# Mutations in a nanobody directed at cgi121

The target was the EKC/KEOPS complex subunit cgi121 from Schizosaccharomyces pombe.

Target sequence: MILPLFPETQVHVFVYENVSNCAAIHEQLISQNPIYDYAFLDAATILYKKQVYSAIIRALEDRRDEQMKTKTIHSEVILSLSPKTEISSAFRQFSMTKKSKNIVVVKIDSKLTEEEEFERLDKLVEGNRVEFSDEELQKLIDFKVLKKNYKLDPSTLENPLASILSSIALRGYS

Starting nanobody (VHH) sequence: QVQLVESGGGLVQAGGSLRLSCAASGRTFSDYTMAWFRRAPGKEREFVAAITWSGDSTFYTDSVKGRFTISRDHAKNTVSLQMNSLRPEDTAVYYCAAESYDFGTPGEYDYWGQGTRVTVSA

Backbone model:
Amino acid sequence: MILPLFPETQVHVFVYENVSNCAAIHEQLISQNPIYDYAFLDAATILYKKQVYSAIIRALEDRRDEQMKTKTIHSEVILSLSPKTEISSAFRQFSMTKKSKNIVVVKIDSKLTEEEEFERLDKLVEGNRVEFSDEELQKLIDFKVLKKNYKLDPSTLENPLASILSSIALRGYS
Amino acid sequence: QVQLVESGGGLVQAGGSLRLSCAASGRTFSDYTMAWFRRAPGKEREFVAAITWSGDSTFYTDSVKGRFTISRDHAKNTVSLQMNSLRPEDTAVYYCAAESYDFGTPGEYDYWGQGTRVTVSA
Repeated sequence: MILPLFPETQVHVFVYENVSNCAAIHEQLISQNPIYDYAFLDAATILYKKQVYSAIIRALEDRRDEQMKTKTIHSEVILSLSPKTEISSAFRQFSMTKKSKNIVVVKIDSKLTEEEEFERLDKLVEGNRVEFSDEELQKLIDFKVLKKNYKLDPSTLENPLASILSSIALRGYS
Repeated sequence: QVQLVESGGGLVQAGGSLRLSCAASGRTFSDYTMAWFRRAPGKEREFVAAITWSGDSTFYTDSVKGRFTISRDHAKNTVSLQMNSLRPEDTAVYYCAAESYDFGTPGEYDYWGQGTRVTVSA
């Protein structure tokens, strides 16, 4: 997927499996440590690369248009994954928790190459990096959680992507 | 409208104690992580302590561990900071803050109080 409207905004996405220190990362986020300025997502909620990129695009569009609901672009990405406009619900549904085992990490406005950003992030996350790919995401997803978060029903089960992307794109316009 | 109002600040000698209180109104904070921040003269605001909405977890900046205790009272909709063994470097304006959600967001505190001044004299 391409970000043609945001050519000056460098974005990196990382996936980690078997993360042992989510509780420690959570403490650093609560204390506002600037080294941890990322969006930390629970990988159990992410099935597609396009799901993440669509949330990033929505967050960047809302920043451009001065319509952000949250204080940071990273928290806006978390909100943008949700089909609802309520900030608390979005974070409960999509954000990394102290009990998360696999995570997706988003950096927006990076001044670093992917490799340089990885080197910083790898000092913070105690887990195994895997490729950001639909193949790896499918191994980490919890389909019960996905269905609940996007209110998917049996009629959409064959290809839920369009329903998920519509939920992201249409939030607040219905 | 949600409001947070701090109280309990004042002047105290080094080695003394103070108890700060934060009263919330406009909603219950049963779903909120509550925190204390402080700003010393000429410095940026810094994190001091936080307590999760359940009260199961507390977090402290290193310089206050063992001296400060955060607690909350859901029935009174308040959060408190017991400050013991105070030092001159604890001199600051102390702010109460509430986070909308306690997972995964870097420092999203949506609600802030006006602050209460604590001065610790030598």

All structures and binding outcomes described here were computational predictions, and none was measured experimentally.

Round 1. G107L replaced Gly107 in CDR3 of the starting nanobody, which had no reliable placement on the target and thus no assignable contacts. Following this mutation, the target was predicted to be bound as poorly as before. The larger, hydrophobic side chain did not establish a binding mode, and the starting design remained the parent sequence.

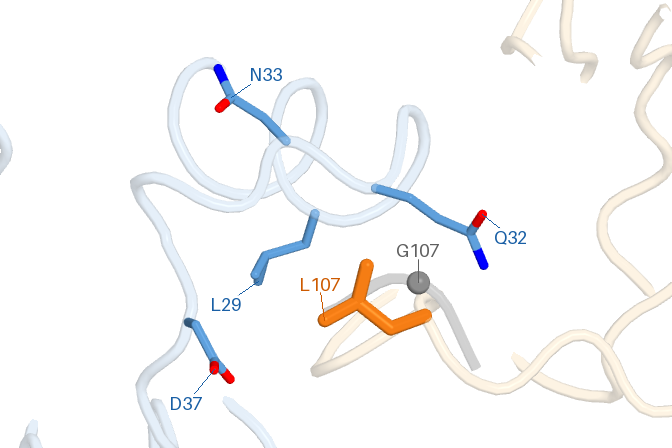
G107L is shown with target Leu29, Gln32, Asn33 and Asp37, with the old side chain in gray, the new one in orange and target residues in blue. Dashes in these pictures mark polar contacts in a single prediction; the text counts only contacts that most of the models share.

Round 2. E108N exchanged the CDR3 carboxylate of Glu108, whose partners were undefined, for a shorter, neutral amide. The variant was expected to bind no more tightly than the parent sequence. Its position on the target stayed uncertain, and the mutation was dropped.

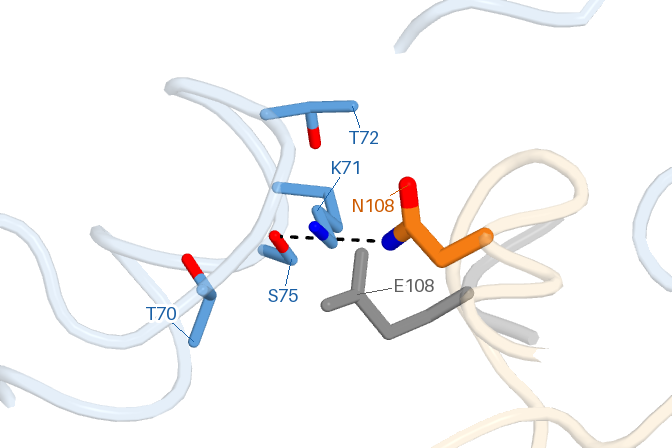
E108N is shown with target Thr70, Lys71, Thr72 and Ser75.

Round 3. S57D+G107T added a negative charge to CDR2 and a branched hydroxyl side chain to CDR3, at positions without established contacts. The modelled interaction remained as weak as that of the parent sequence. No dependable interface emerged, and neither mutation was kept.

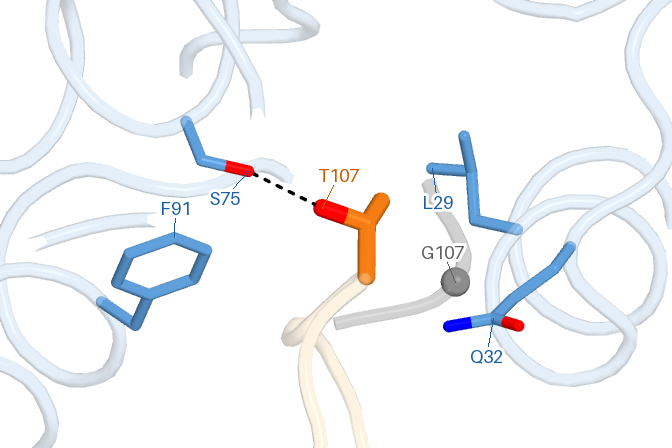
G107T is shown with target Leu29, Gln32, Ser75 and Phe91.

Round 4. T105H+G107S placed an imidazole ring and a small hydroxyl side chain in CDR3, again where no partners could be assigned. The pair was expected to leave binding as poor as it was. The nanobody still lacked a settled orientation, and the parent sequence stood.

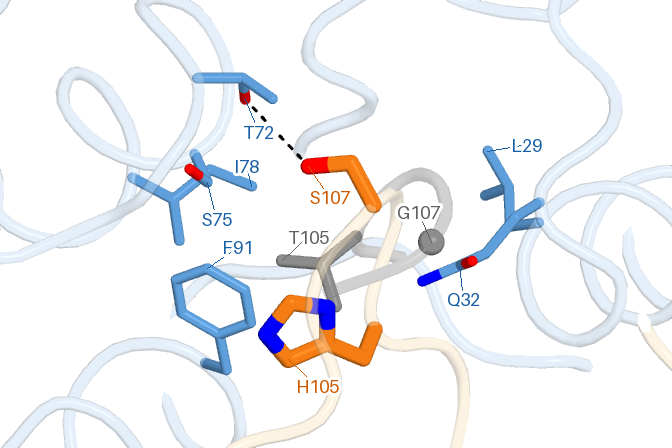
T105H+G107S is shown with target Leu29, Gln32, Thr72, Ser75, Ile78 and Phe91.

Round 5. T52V+G107S combined the same serine with replacement of the hydroxyl of CDR2 Thr52 by a methyl group. Neither original residue had defined contacts. Given these mutations, predicted binding stayed at the same low level. The placement was again unresolved, and the pair was discarded.

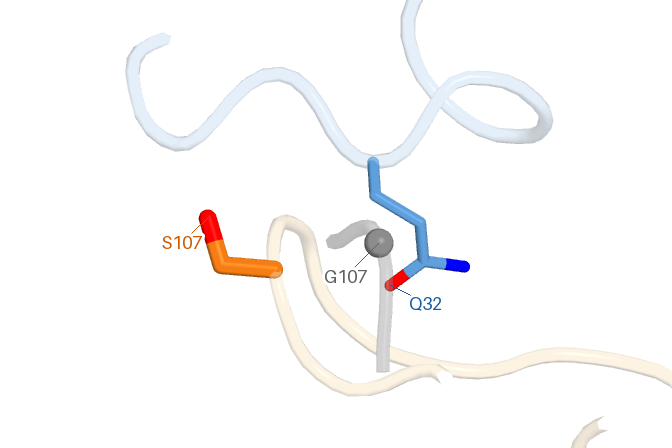
G107S is shown with target Gln32, with the previous binder superimposed on the new pose.

Round 6. W53T+G107S paired Ser107 with a small threonine in place of the bulky CDR2 Trp53, which likewise had no known partner. Following these mutations, the target was predicted to be bound better, and the variant became the parent sequence. Binder Ser107 formed a backbone-to-backbone hydrogen bond with target Leu29, packed against Ile30 and made a backbone hydrogen bond to Gln32. Binder Thr53 made no consistent contact. Although the serine lay at the interface, it had not sufficed in rounds 4 and 5, so the gain could be assigned only to the pair.

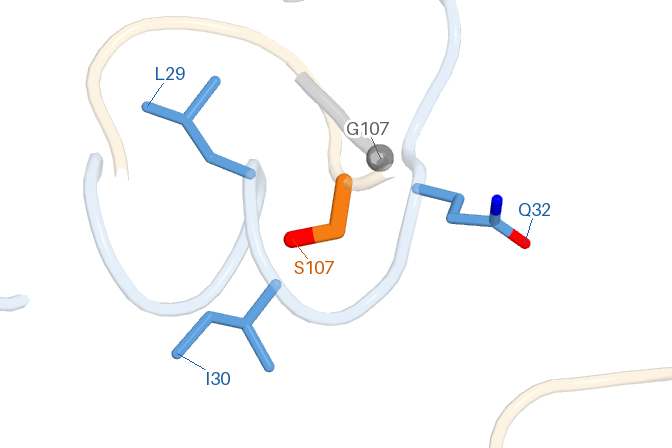
G107S is shown with target Leu29, Ile30 and Gln32.

Round 7. T53W+T105S restored tryptophan in place of the unengaged Thr53 and removed a methyl group from Thr105, which rested against target Ala39, His74 and Ser75. The variant was expected to bind less tightly than the parent sequence and was not kept. It no longer docked reliably. Loss of packing by the threonine methyl was a plausible cause, but it could not be separated from the change in CDR2.

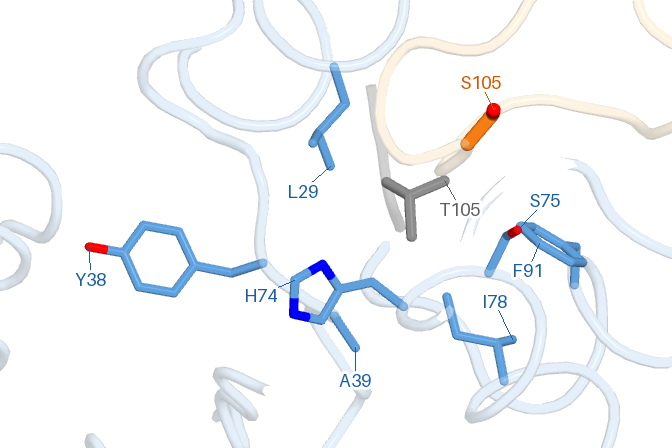
T105S is shown with target Leu29, Tyr38, Ala39, His74, Ser75, Ile78 and Phe91.

Round 8. A50V+T53W enlarged CDR2 Ala50, which grazed target Ile30, and again replaced the unengaged Thr53. The computed interaction lost strength against the parent sequence, which was retained. No new contacts could be assigned with confidence. A branched valine may have crowded target Ile30, although the tryptophan could also have contributed.

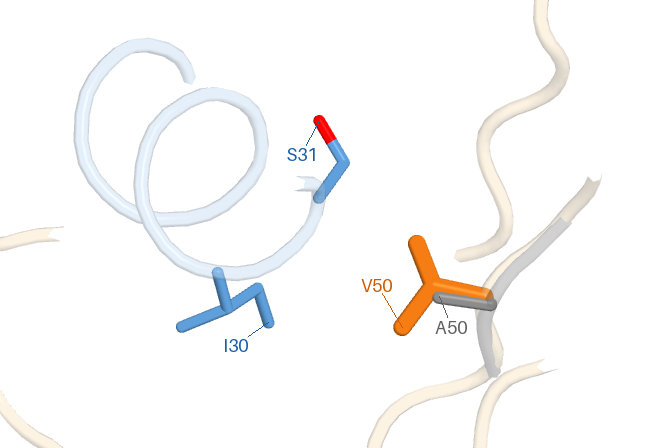
A50V is shown with target Ile30 and Ser31, with the previous binder superimposed on the new pose.

Round 9. T53W+S54E changed two adjacent CDR2 residues, neither of which touched the target consistently. The pair was expected to improve binding slightly and was carried forward alongside Ser107. Binder Trp53 brushed target Arg92, and binder Glu54 formed a salt bridge with target Lys98. An aromatic ring and a carboxylate plausibly suited these two basic residues. The result also showed that Trp53 was compatible with a defined interface, so it could not by itself explain rounds 7 and 8.

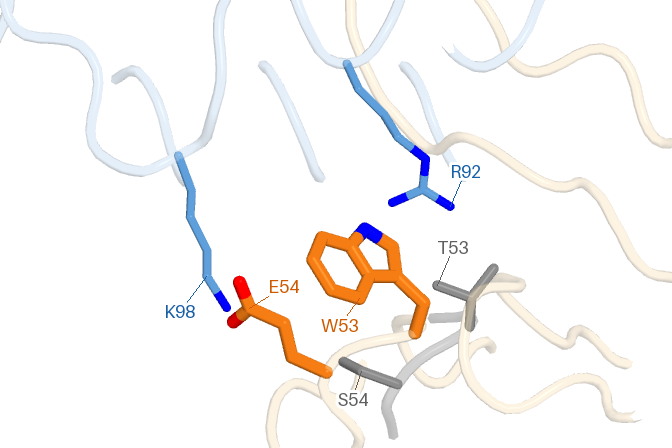
T53W+S54E is shown with target Arg92 and Lys98.

Round 10. Y101W+G104M enlarged two CDR3 residues. Tyr101 had packed against target Ile87 and Phe91, and Gly104 had shared a main-chain hydrogen bond with target Phe40. Given these mutations, predicted binding dropped sharply, and the parent sequence was kept. The variant had no trustworthy placement. Glycine may have allowed a close backbone approach that methionine obstructed, but the effect of the larger ring at position 101 was not tested separately.

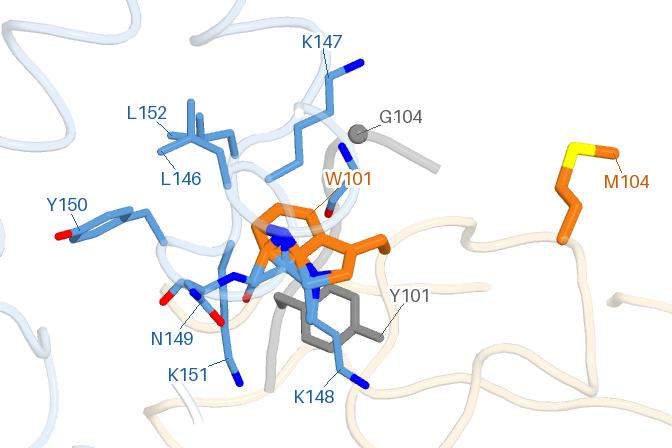
Y101W+G104M is shown with target Lys144 and Leu146 through Leu152, with the previous binder superimposed on the new pose.

Round 11. E54S+E108D reverted Glu54, the partner of target Lys98, and shortened Glu108. The latter had packed against target Lys71 and formed hydrogen bonds with its backbone and with Thr72 and Ser75. Following these mutations, the target was predicted to be bound far worse, and neither was retained. The defined binding mode disappeared. Aspartate preserved the charge but may have been too short to reach the same polar groups, with removal of the CDR2 salt bridge possibly adding to the loss.

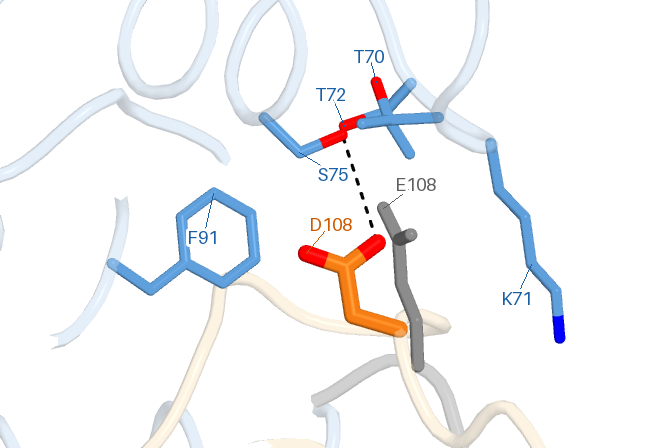
E108D is shown with target Thr70, Lys71, Thr72, Ser75 and Phe91.

Round 12. E54S+S100P again replaced the partner of target Lys98 and introduced proline at CDR3 Ser100, which lightly touched target Ser88 and Arg92. The prediction was that this variant probably bound less tightly than the parent sequence, and it was set aside. Neither Ser54 nor Pro100 of the binder held a persistent contact. The salt bridge had thus been given up with no replacement at either position, and proline may also have constrained the loop unfavorably.

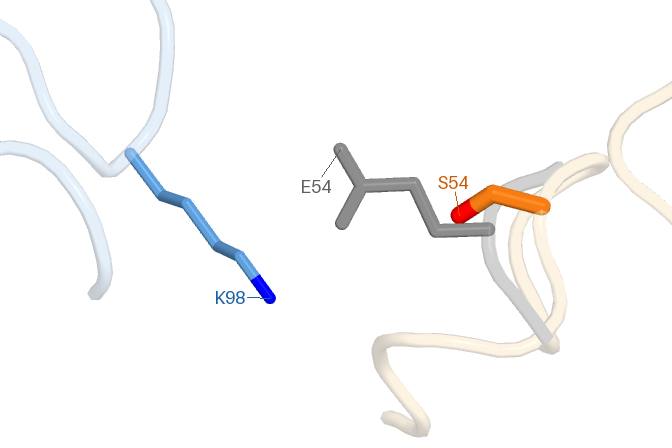
E54S is shown with target Lys98.

Round 13. E54S+S100L altered the same two residues, with their salt bridge to target Lys98 and marginal contacts with Ser88 and Arg92, this time using leucine. The modelled interaction gained slightly in strength, and the variant became the parent sequence. Binder Ser54 was unengaged and Leu100 only grazed target Ser88, but binder Thr33 and Ala50 now packed against target Ile30. Comparison with round 12 favored leucine over proline. Its own contact did not explain the gain, which may have reflected a small change in how the loops sat on the target.

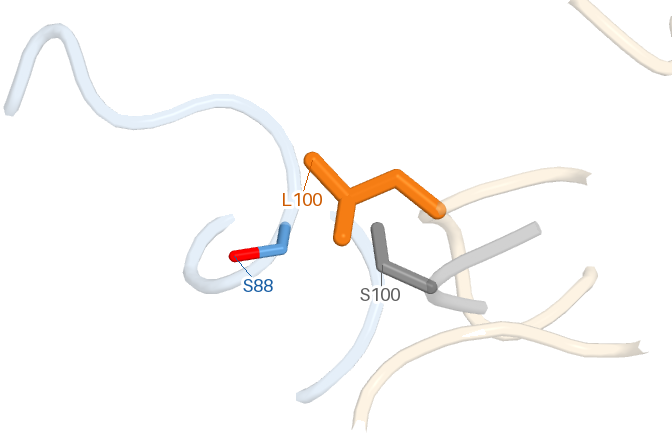
S100L is shown with target Ser88.

Round 14. D56G+L100S removed the side chain of CDR2 Asp56, which had no stable target contact, and reverted Leu100, which lay just within reach of target Ser88. The pair was expected to weaken binding greatly and was rejected. The nanobody could no longer be placed reliably. Direct contacts did not account for so large a loss, and an effect on loop shape or flexibility was one possibility.

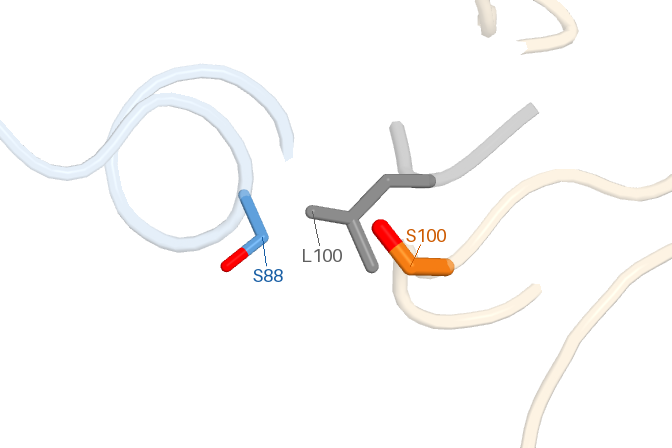
L100S is shown with target Ser88.

Round 15. D31E+Y101W+F103M changed CDR1 Asp31, which formed a salt bridge with target Arg92, and two aromatic CDR3 residues. Tyr101 had packed against target Ile87 and Phe91, and Phe103 against target His26 and Ile30. Given these mutations, predicted binding dropped, and the parent sequence was retained. Binder Glu31 touched and hydrogen-bonded to target Ser88, but lacked the salt bridge and lay near the like-charged target Glu86. Trp101 kept both partners of the tyrosine, while Met103 met target Leu29 and Ile30. Elsewhere, binder Leu100, Thr105 and Pro106 gained contacts with target Ile87, the Tyr38 backbone and Gln32, respectively. However, binder Thr33 and Ala50 lost their packing against target Ile30, as did Thr105 against target Ala39. Poorer charge pairing and looser packing around Ile30 were likely contributors, although no mutation was isolated.

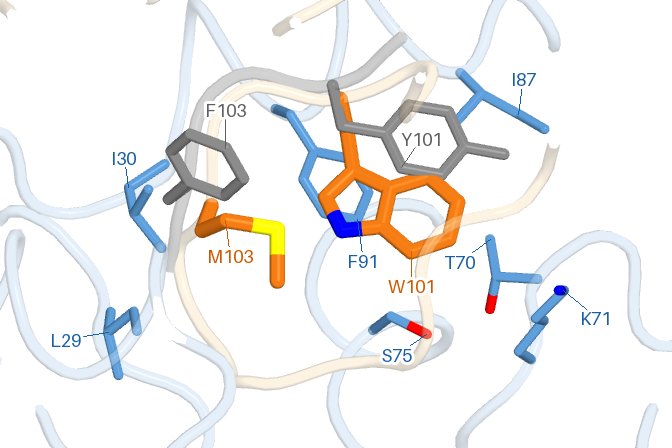
Y101W+F103M is shown with target Leu29, Ile30, Thr70, Lys71, Ser75, Ile87 and Phe91.

The best design overall came from round 13 and differed from the start only by S100L+G107S, the mutations at positions 53 and 54 having been reverted. It was predicted to bind far better than the starting nanobody, although its modelled interface was still weak.

Final sequence: QVQLVESGGGLVQAGGSLRLSCAASGRTFSDYTMAWFRRAPGKEREFVAAITWSGDSTFYTDSVKGRFTISRDHAKNTVSLQMNSLRPEDTAVYYCAAELYDFGTPSEYDYWGQGTRVTVSA

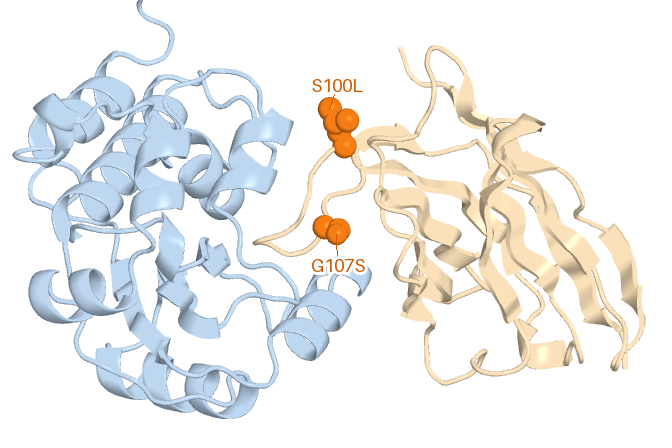
The final complex is shown with the target in pale blue, the binder in pale orange and the side chains introduced by S100L+G107S as orange spheres.

Taken together, the predictions favored an interface carried mainly by CDR3, with nonpolar packing around target Ile30. Binder Thr33, Ala50, Phe59, Phe103 and Ser107 surrounded that residue, and Tyr109 hydrogen-bonded to its backbone. Nearby, framework Phe47 and Phe37 covered target Ser31 and Gln32, while binder Pro106 lay against target Leu29, Tyr36 and Asp37. An aromatic residue at position 101 met target Ile87 and Phe91. The small residues Gly104 and Ser107 supplied backbone hydrogen bonds, and Thr105 fitted against target Ala39, His74 and Ser75. Leucine was favored at position 100, apparently for indirect reasons.

The favored polar contacts matched the target's basic residues. Binder Asp31 and Asp110 formed salt bridges with target Arg92 and Lys71, respectively, and binder Trp53 packed against Arg92. Binder Ser57 hydrogen-bonded to target Lys98, and Glu108 to target Thr72 and the Lys71 backbone.

The predictions disfavored variants that enlarged binder Ala50 or Gly104, trimmed Thr105 or Glu108, lengthened Asp31, or replaced Phe103 with methionine or Asp56 with glycine, and probably also the variant with Pro100. Each of these cautions rested on combined mutations. Moreover, every design that held Trp53, Ser54 and Ser100 together lacked a reliable placement, so the predictions supported Ser107 only alongside a suitable second change, such as Leu100.